Variants of a 73-residue minibinder against an EAL domain signalling protein from Pseudomonadota

Target sequence: MSVCPSCDCRKPLGFGIKMAFQPIVDISDKSVFAHEALVRGENGEGAGRILGQVTEDNKYTFDQSCRVKAIETASRIQLPGSLSINFMPNAIYEPETCLATTLSTARKTGFDRNKIIFEVTEQEQVVSQEFLVEVFEAYRKEGFRTAIDDFGAGYAGLNLLADFQPDILKIDMKLIRDINQNKVKQTLVRSIQQISEELGIQLIAEGIETEDEYKYLRDSGITLMQGYFFQKPMLEAFQNINFP

Starting binder sequence: RYEGLVAKIRRNRKFFIRAKRFLVSDDDGVLDDVDVDDDDYREFRRENSVFFYRAHNYDRGDLRDFLIDVLTQ

Structure prediction before any mutation:
Amino acid sequence: MSVCPSCDCRKPLGFGIKMAFQPIVDISDKSVFAHEALVRGENGEGAGRILGQVTEDNKYTFDQSCRVKAIETASRIQLPGSLSINFMPNAIYEPETCLATTLSTARKTGFDRNKIIFEVTEQEQVVSQEFLVEVFEAYRKEGFRTAIDDFGAGYAGLNLLADFQPDILKIDMKLIRDINQNKVKQTLVRSIQQISEELGIQLIAEGIETEDEYKYLRDSGITLMQGYFFQKPMLEAFQNINFP
Amino acid sequence: RYEGLVAKIRRNRKFFIRAKRFLVSDDDGVLDDVDVDDDDYREFRRENSVFFYRAHNYDRGDLRDFLIDVLTQ
Repeated sequence: MSVCPSCDCRKPLGFGIKMAFQPIVDISDKSVFAHEALVRGENGEGAGRILGQVTEDNKYTFDQSCRVKAIETASRIQLPGSLSINFMPNAIYEPETCLATTLSTARKTGFDRNKIIFEVTEQEQVVSQEFLVEVFEAYRKEGFRTAIDDFGAGYAGLNLLADFQPDILKIDMKLIRDINQNKVKQTLVRSIQQISEELGIQLIAEGIETEDEYKYLRDSGITLMQGYFFQKPMLEAFQNINFP
Repeated sequence: RYEGLVAKIRRNRKFFIRAKRFLVSDDDGVLDDVDVDDDDYREFRRENSVFFYRAHNYDRGDLRDFLIDVLTQ
């Protein structure tokens, strides 16, 4: 792996990680659209154990290790559907250089890079919108699909969509929670649906935990869904979905 | 490391309770809302940026449970 000249990704990680996978389902045909890769400790430890070990000095190595491990594990277990990988824009100041490891991993494992989705969140304090567009464009050129996560949570705003239309938008779970009882959230999600339809963007509702949330979203025409209502993430494995 | 993170979260309890709302859809009924100055919260976010940027690699339910456990003790 080439060392990224504009980031500090040379530091060794110093601890082991594994990936858990959570399905994103298509309720229209009861299929698996994708799985999101989520990090665990080497013995399956949750977020608290890992958060204490990620630092300013190793955060770029951590981000890259998560991507590599996700692709390697997904290939080994023959994970169905696309693979969605979380990605921290500050870890990649030169998208082509830091992307090379992802491409090499996909090539070595034989994982179809057309089945890889890169999720980026536009959280407060990410680099410039111009950097995000550059990252998306570099990834799209290599055959990856792109997703904006947490849409509606803050800086993932309409200005970004004006400059770059991703392949996928994920509606922030704060907009999904209790949506069946909240007319404001219903209006906002309906508007996002219209935007996505007109721009040719696939829409995923995330964080679905209750049957009533599911039913509202189903009846509103959303077909791609993710949440504990369907299945919790599984460590280095997947299983069939029990569709409601 | 882990113990250091837990101590940091407890020293900054009000900020992390507010951050929990941002990071997860939070209506757990266990933690009361807190009144934190917006400028102080913004500075807290900057000082703890590694935490906020890395949260998206984690299962959000797992992160929620971790934060509730630490913040209620």

All structures and binding effects described here were computed rather than measured and, however plausible, remain predictions.

The site combined a largely nonpolar patch with an acidic one. In the starting model, binder helix 3 and the loop after it lay across the nonpolar patch, formed by target Val39, Ala47, Ile50, Leu51, Val54, Phe62 and Met88, while binder helix 1 rested on the target helix spanning Ala47 to Gly52. Binder His56, near the end of helix 3, and Arg60, at the start of helix 4, reached into the acidic patch of target Asp149, Asp150, Asp172 and Glu206. Further contacts involved the target loops carrying Gln123, Met173 and Tyr228. Each variant was made from the best design so far and compared with it.

1. What Y58L did to predicted binding was weaken it. Binder Tyr58, in the loop between helices 3 and 4, had rested against target Val39, Ala47, Ile50 and Leu51. The leucine variant could not be placed reliably on the target, so its contacts were unknown. Nonpolar character alone was apparently insufficient at this position, and the starting design was retained.

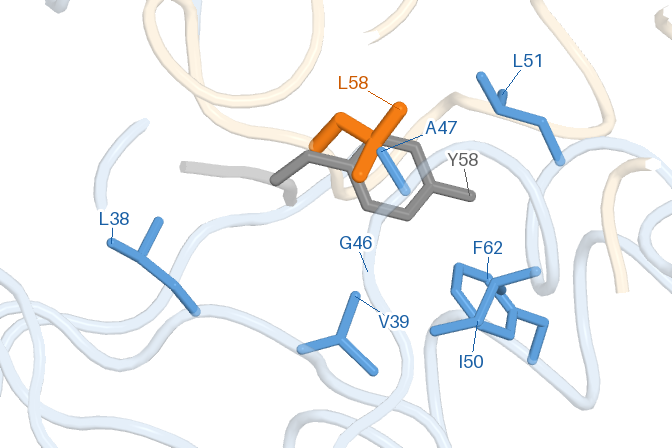
Y58L, laid onto the earlier design's pose near target Val39, Ala47, Ile50 and Leu51, with the old side chain gray, the new one orange and target residues blue. Here and below, any dashes link polar atoms that lie close in one sampled model; the discussion ignores those that don't recur across predictions.

2. Set against the best design so far, R60Y was predicted to underperform. Binder Arg60, opening helix 4, had formed salt bridges with target Asp149, Asp150, Asp172 and Glu206 and leaned on Met173. No dependable model of the complex emerged with tyrosine. A neutral ring cannot offset a cluster of carboxylates, so loss of the positive charge was a likely cause. The change was dropped.

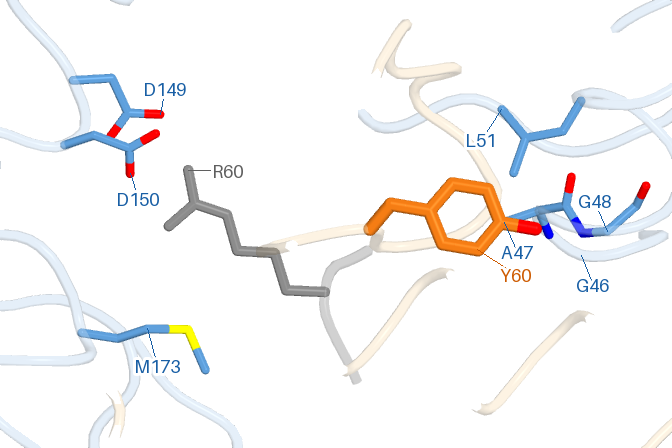
R60Y, laid onto the earlier design's pose, with target Asp149, Asp150 and Met173.

3. In the presence of L5Y, modelled binding to the target appeared diminished. Binder Leu5, in helix 1, had sat against target Leu51 and Gly52, and the variant's position on the target was uncertain. Glycine lets a neighbouring helix approach closely, and that spacing may have left too little room for a tyrosine ring. Leu5 was kept.

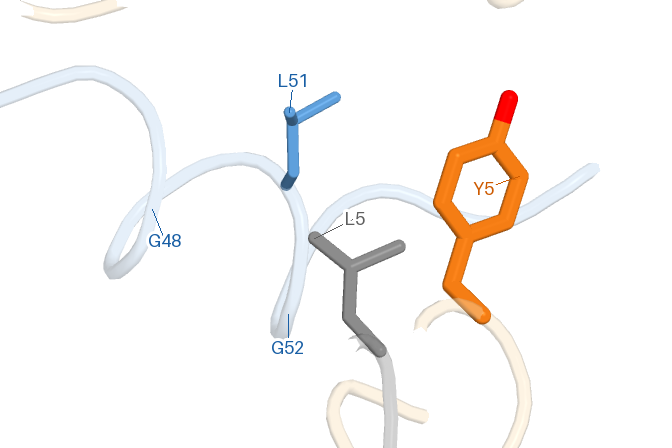
L5Y with target Gly48, Leu51 and Gly52.

4. The verdict on Y58V was greatly improved predicted binding. In the binder loop, Val58 kept the contacts with target Ala47 and Ile50 but not those that tyrosine had made with Val39 and Leu51. Elsewhere, binder Arg64 came close to the like charge of target Arg177. Neither shift explained the gain. Since leucine had fared worse than tyrosine, a simple preference for smaller residues was unlikely; the short, β-branched shape of valine may have suited this loop in particular. The variant became the best design so far.

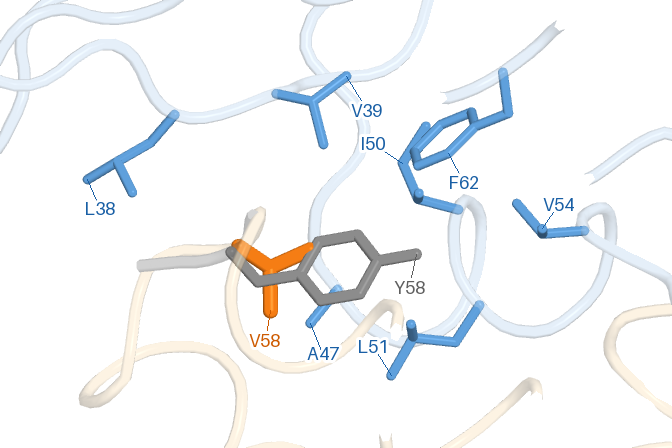
Y58V with target Val39, Ala47, Ile50 and Leu51.

5. What S25G did to computed binding was strengthen it. Binder Ser25, in the loop after helix 2, had lain against target Met173 and Lys174, whereas glycine only grazed Lys174. Nearby, the backbone of binder Phe22 gained a hydrogen bond to target Lys174. The conformational freedom of glycine may have let this segment settle into a better geometry, outweighing the lost packing. The change was carried forward.

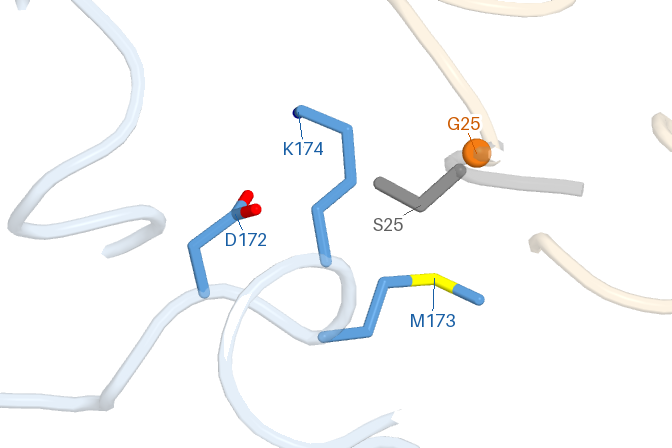
S25G with target Asp172, Met173 and Lys174.

6. Compared with the best design so far, R1S was predicted to perform better. Arg1, at the binder's N terminus, had only brushed target Gly52 and Gln53, whereas Ser1 formed a main-chain hydrogen bond with the backbone of Gly52. Some contacts lapsed: binder Arg54 with target Met88, binder Val58 with target Ile50, and the backbone hydrogen bond of binder His56 with target Asn86. Anchoring the terminus may have more than repaid these losses, and Ser1 was adopted.

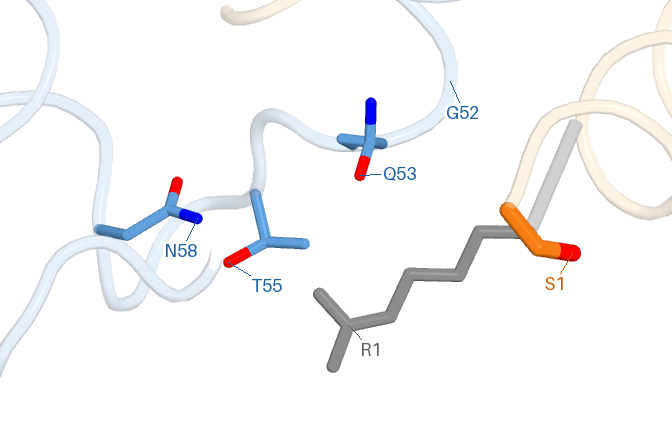
R1S with target Gly52, Gln53, Thr55 and Asn58.

7. With E3D present, predicted binding appeared essentially unaffected. Binder Glu3, in helix 1, had made only glancing contact with target Arg49, and the shorter aspartate made no persistent contact at all. The His56 and Val58 contacts that the binder had lost in variant 6 returned without evident benefit. Position 3 seemed peripheral, and the change was not kept.

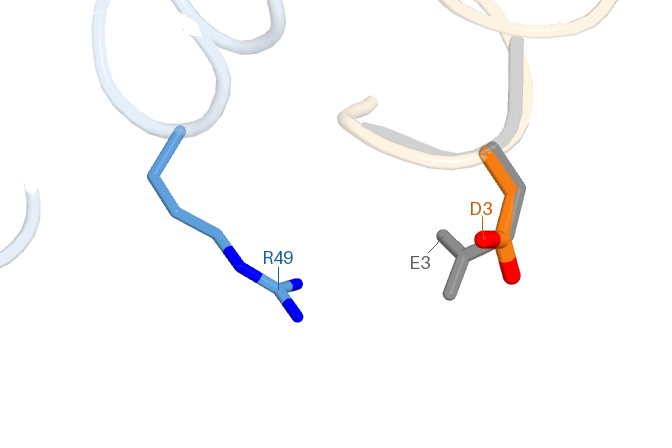
E3D with target Arg49.

8. The verdict on V50S+G61W was sharply reduced binding in the prediction. In binder helix 3, Val50 had covered target Val54, Thr55 and Glu56; serine exchanged Val54 for Lys59 and added a backbone hydrogen bond to Glu56. In helix 4, Gly61 had scarcely reached target Tyr228, whereas tryptophan pressed against Gly207, Glu209 and Tyr228. Binder Asp59 and Arg60 gained salt bridges, but binder Asp62 lost its backbone hydrogen bond to Tyr228. Either the loss of nonpolar packing or the added bulk could have been responsible, and both changes were discarded.

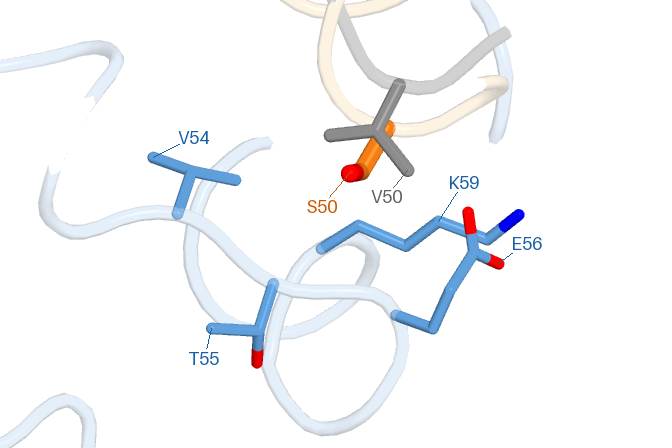
V50S with target Val54, Thr55, Glu56 and Lys59.

9. What D62V did to modelled binding was weaken it severely. Binder Asp62, in helix 4, had hydrogen-bonded to the backbone of target Ala47 and, through its own backbone, to Tyr228. The valine variant gave no trustworthy placement. Ala47 lay at the start of a target helix, where exposed amide groups generally favor a negatively charged acceptor, which valine could not supply. Asp62 was retained.

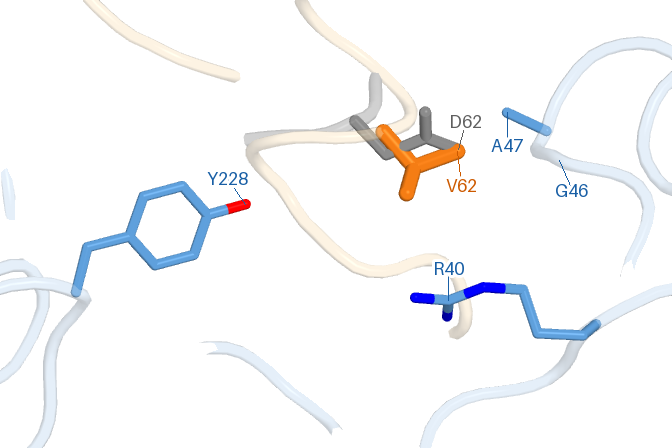
D62V with target Arg40, Gly46, Ala47 and Tyr228.

10. Set against the best design so far, N57F was predicted to roughly match it. Binder Asn57, at the end of helix 3, had paired its backbone with that of target Val39 and touched Phe62. Phenylalanine preserved both interactions and also reached target Asp63, Cys66 and Asn86. Meanwhile, binder Arg54 left Phe62 and hydrogen-bonded to the backbone of target Leu51 and Val54, a rearrangement that may have offset the new packing. The variant was set aside.

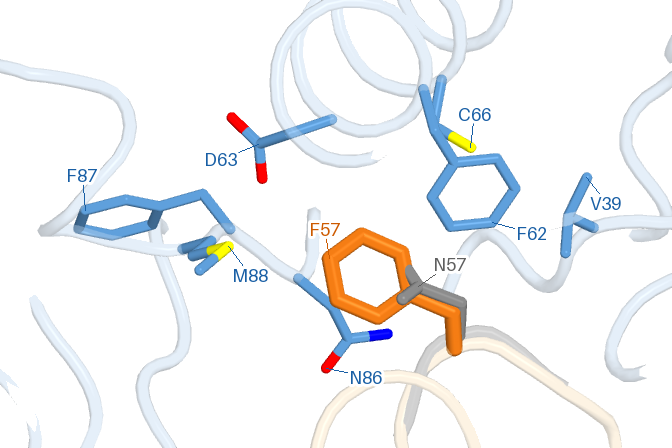
N57F with target Val39, Phe62, Asp63, Cys66 and Asn86.

11. In the presence of R64M+F66A, computed binding appeared greatly diminished. Both positions lay in binder helix 4. Arg64 had formed a salt bridge with target Glu209, although close to Arg177, and Phe66 had covered target Gly48. The complex could not be modelled with confidence. Loss of the charge pair, of the ring over glycine, or of both may have loosened the helix from the target. Neither change was kept.

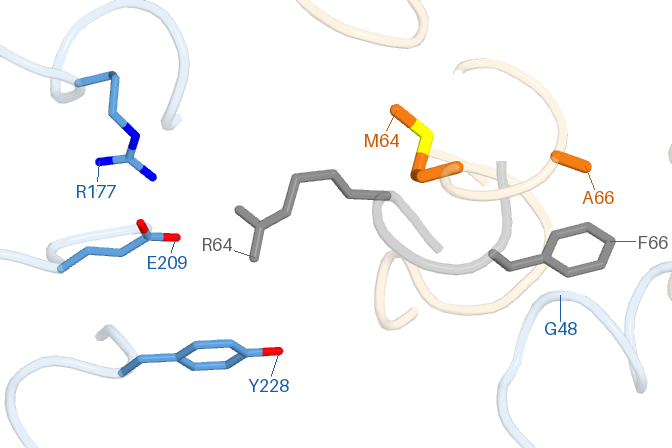
R64M+F66A with target Gly48, Arg177, Glu209 and Tyr228.

12. The verdict on R54E+F66I was essentially unchanged predicted binding. Binder Arg54, in helix 3, had contacted target Leu51, Val54 and Phe62, formed a salt bridge with Asp63 and hydrogen-bonded to the backbone of Met88. Glutamate kept only Leu51 and Val54. In helix 4, Ile66 met target Ala47 instead of Gly48. Among other shifts, binder Arg60 regained target Asp149, while binder Leu63 lost Ala47. Even a charge reversal was thus tolerated, although the two changes could have offset each other. The pair was not carried forward.

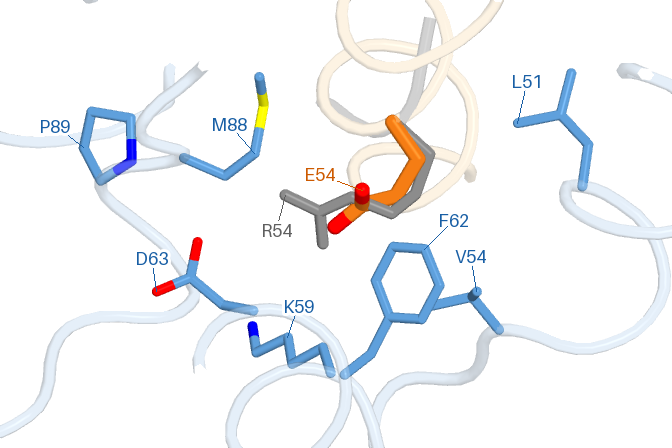
R54E with target Leu51, Val54, Phe62, Asp63 and Met88.

13. What D62Q did to predicted binding was weaken it greatly. In binder helix 4, Gln62 reproduced the hydrogen bonds of aspartate to target Ala47 and Tyr228. However, binder Leu63 came away from Ala47, and binder His56 lost a hydrogen bond to target Gln123. Together with D62V, this suggested that the position needed the charge or short reach of aspartate, beyond hydrogen bonding alone. Asp62 again stayed.

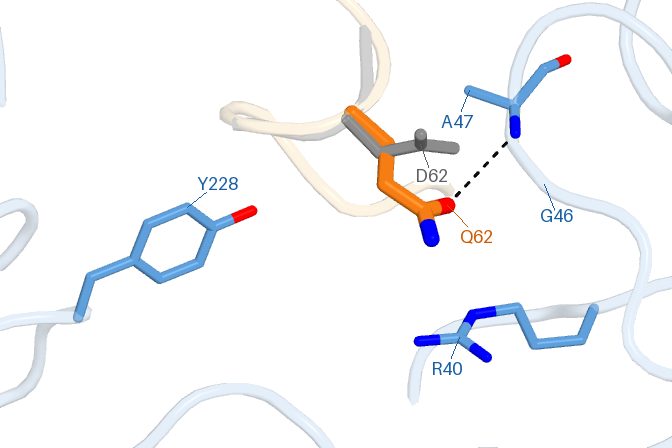
D62Q with target Arg40, Gly46, Ala47 and Tyr228.

14. Relative to the best design so far, F52Q was predicted to fall far short. Binder Phe52, in helix 3, had made only marginal contact with target Gln123, and no reliable arrangement was obtained with glutamine. The interface contacts did not account for so large a loss. The ring may instead have supported the binder's own fold. The change was rejected.

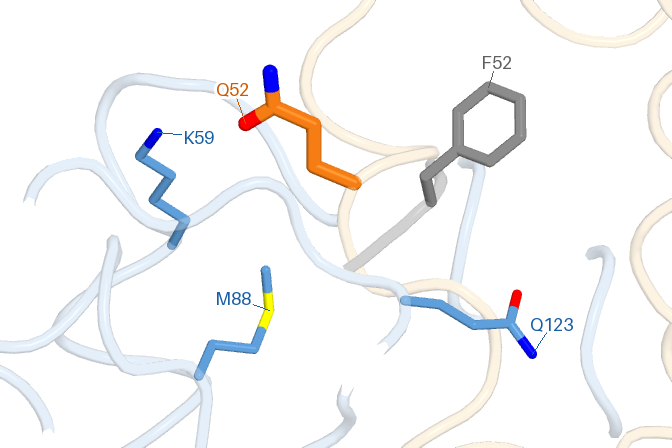
F52Q with target Lys59, Met88 and Gln123.

15. With D59Y+R64E present, modelled binding appeared much diminished. Binder Asp59, in the loop before helix 4, had hydrogen-bonded to target Tyr228 and nestled against it and Pro233, while binder Arg64 had paired with target Glu209. The variant's binding mode was unresolved. Tyrosine may have crowded the loop, and glutamate may have been repelled by Glu209 despite the nearby target Arg177. The effects could not be separated, and both changes were dropped.

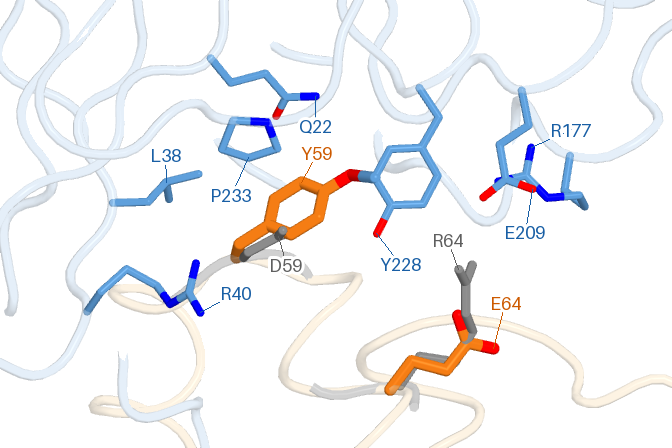
D59Y+R64E with target Arg40, Arg177, Glu209, Tyr228 and Pro233.

16. The verdict on F22E+Y53S was improved computed binding. In binder helix 2, Glu22 kept the backbone hydrogen bond to target Lys174 but gave up the contact that phenylalanine had made with Gln123. In helix 3, Tyr53 had rested on target Met88, whereas serine only skimmed Met88 and Glu124. Binder Arg54 moved from target Leu51 onto Met88, binder His56 traded its bond with Gln123 for a backbone bond with Asn86, and binder Val58 regained Ile50. Removing aromatic bulk may have let helix 3 seat better, or the new acid may have complemented Lys174. Neither change was tested alone, and both were carried forward.

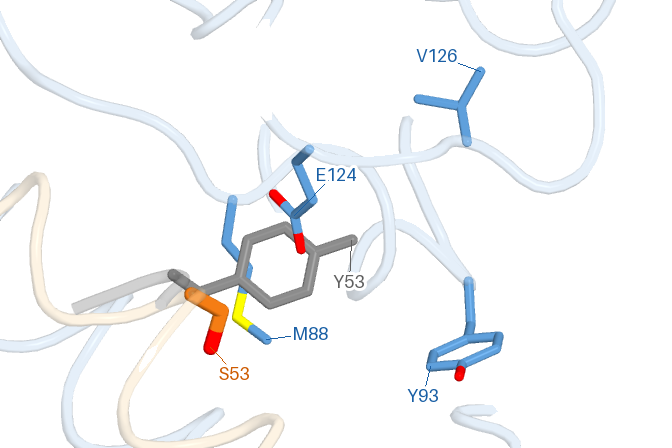
Y53S with target Met88, Tyr93, Glu124 and Val126.

17. Set against the best design so far, which now carried F22E+Y53S, N57F was predicted to outperform it. Like asparagine, binder Phe57 maintained the backbone pairing with target Val39 and the contact with Phe62. It added Asp63, Cys66, Asn86 and, unlike in variant 10, Met88. Binder Arg54 shifted from target Val54 to Lys59 and this time stayed on Phe62. The intervening pair of changes may have made room for both the ring and Arg54, so that a previously neutral change became useful. Phe57 was adopted.

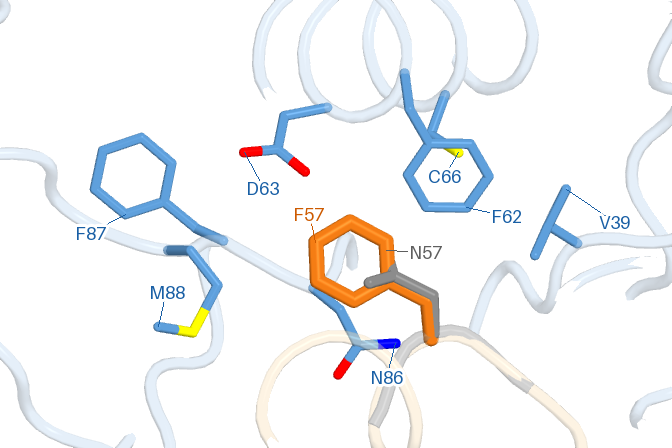
N57F with target Val39, Phe62, Asp63, Cys66, Asn86 and Met88.

The best design overall was variant 17, carrying R1S+F22E+S25G+Y53S+N57F+Y58V. It was predicted to bind far better than the starting design, and its interface was modelled with confidence.

Final binder sequence: SYEGLVAKIRRNRKFFIRAKRELVGDDDGVLDDVDVDDDDYREFRRENSVFFSRAHFVDRGDLRDFLIDVLTQ

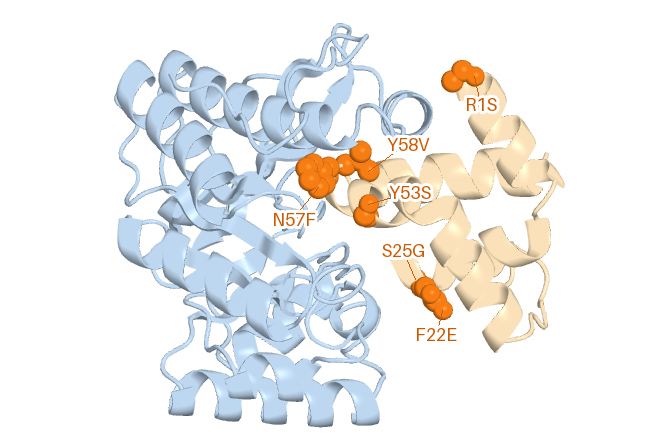
The whole final complex, with the target pale blue, the binder pale orange and the side chains that differ from the start as orange spheres.

Overall, the predictions favored an interface centred on binder residues 56 to 62. On the nonpolar side, they preferred a compact valine at 58 against target Ala47, Ile50 and Leu51 and, once F22E+Y53S was present, a phenylalanine at 57 against target Phe62, Cys66 and Met88. On the polar side, they favored a positive arginine at 60 facing the acidic patch around target Asp150, and a short, acidic aspartate at 62 by the backbone of target Ala47. Binder His56 also bonded to Asp150 but was never varied. Around this centre, leucine at 5, phenylalanine at 52 and small residues at 1 and 25 were preferred. Binder Val50, Asp59, Gly61 and Arg64 seemed prudent to keep, although each was changed only as part of a pair.

The predictions disfavored tyrosine at binder position 5 or 60, leucine at 58, glutamine at 52, and either neutral replacement tried for Asp62. Additional contacts did not reliably improve predicted binding, and the value of a side chain appeared to depend on its shape, its charge and the binder residues around it.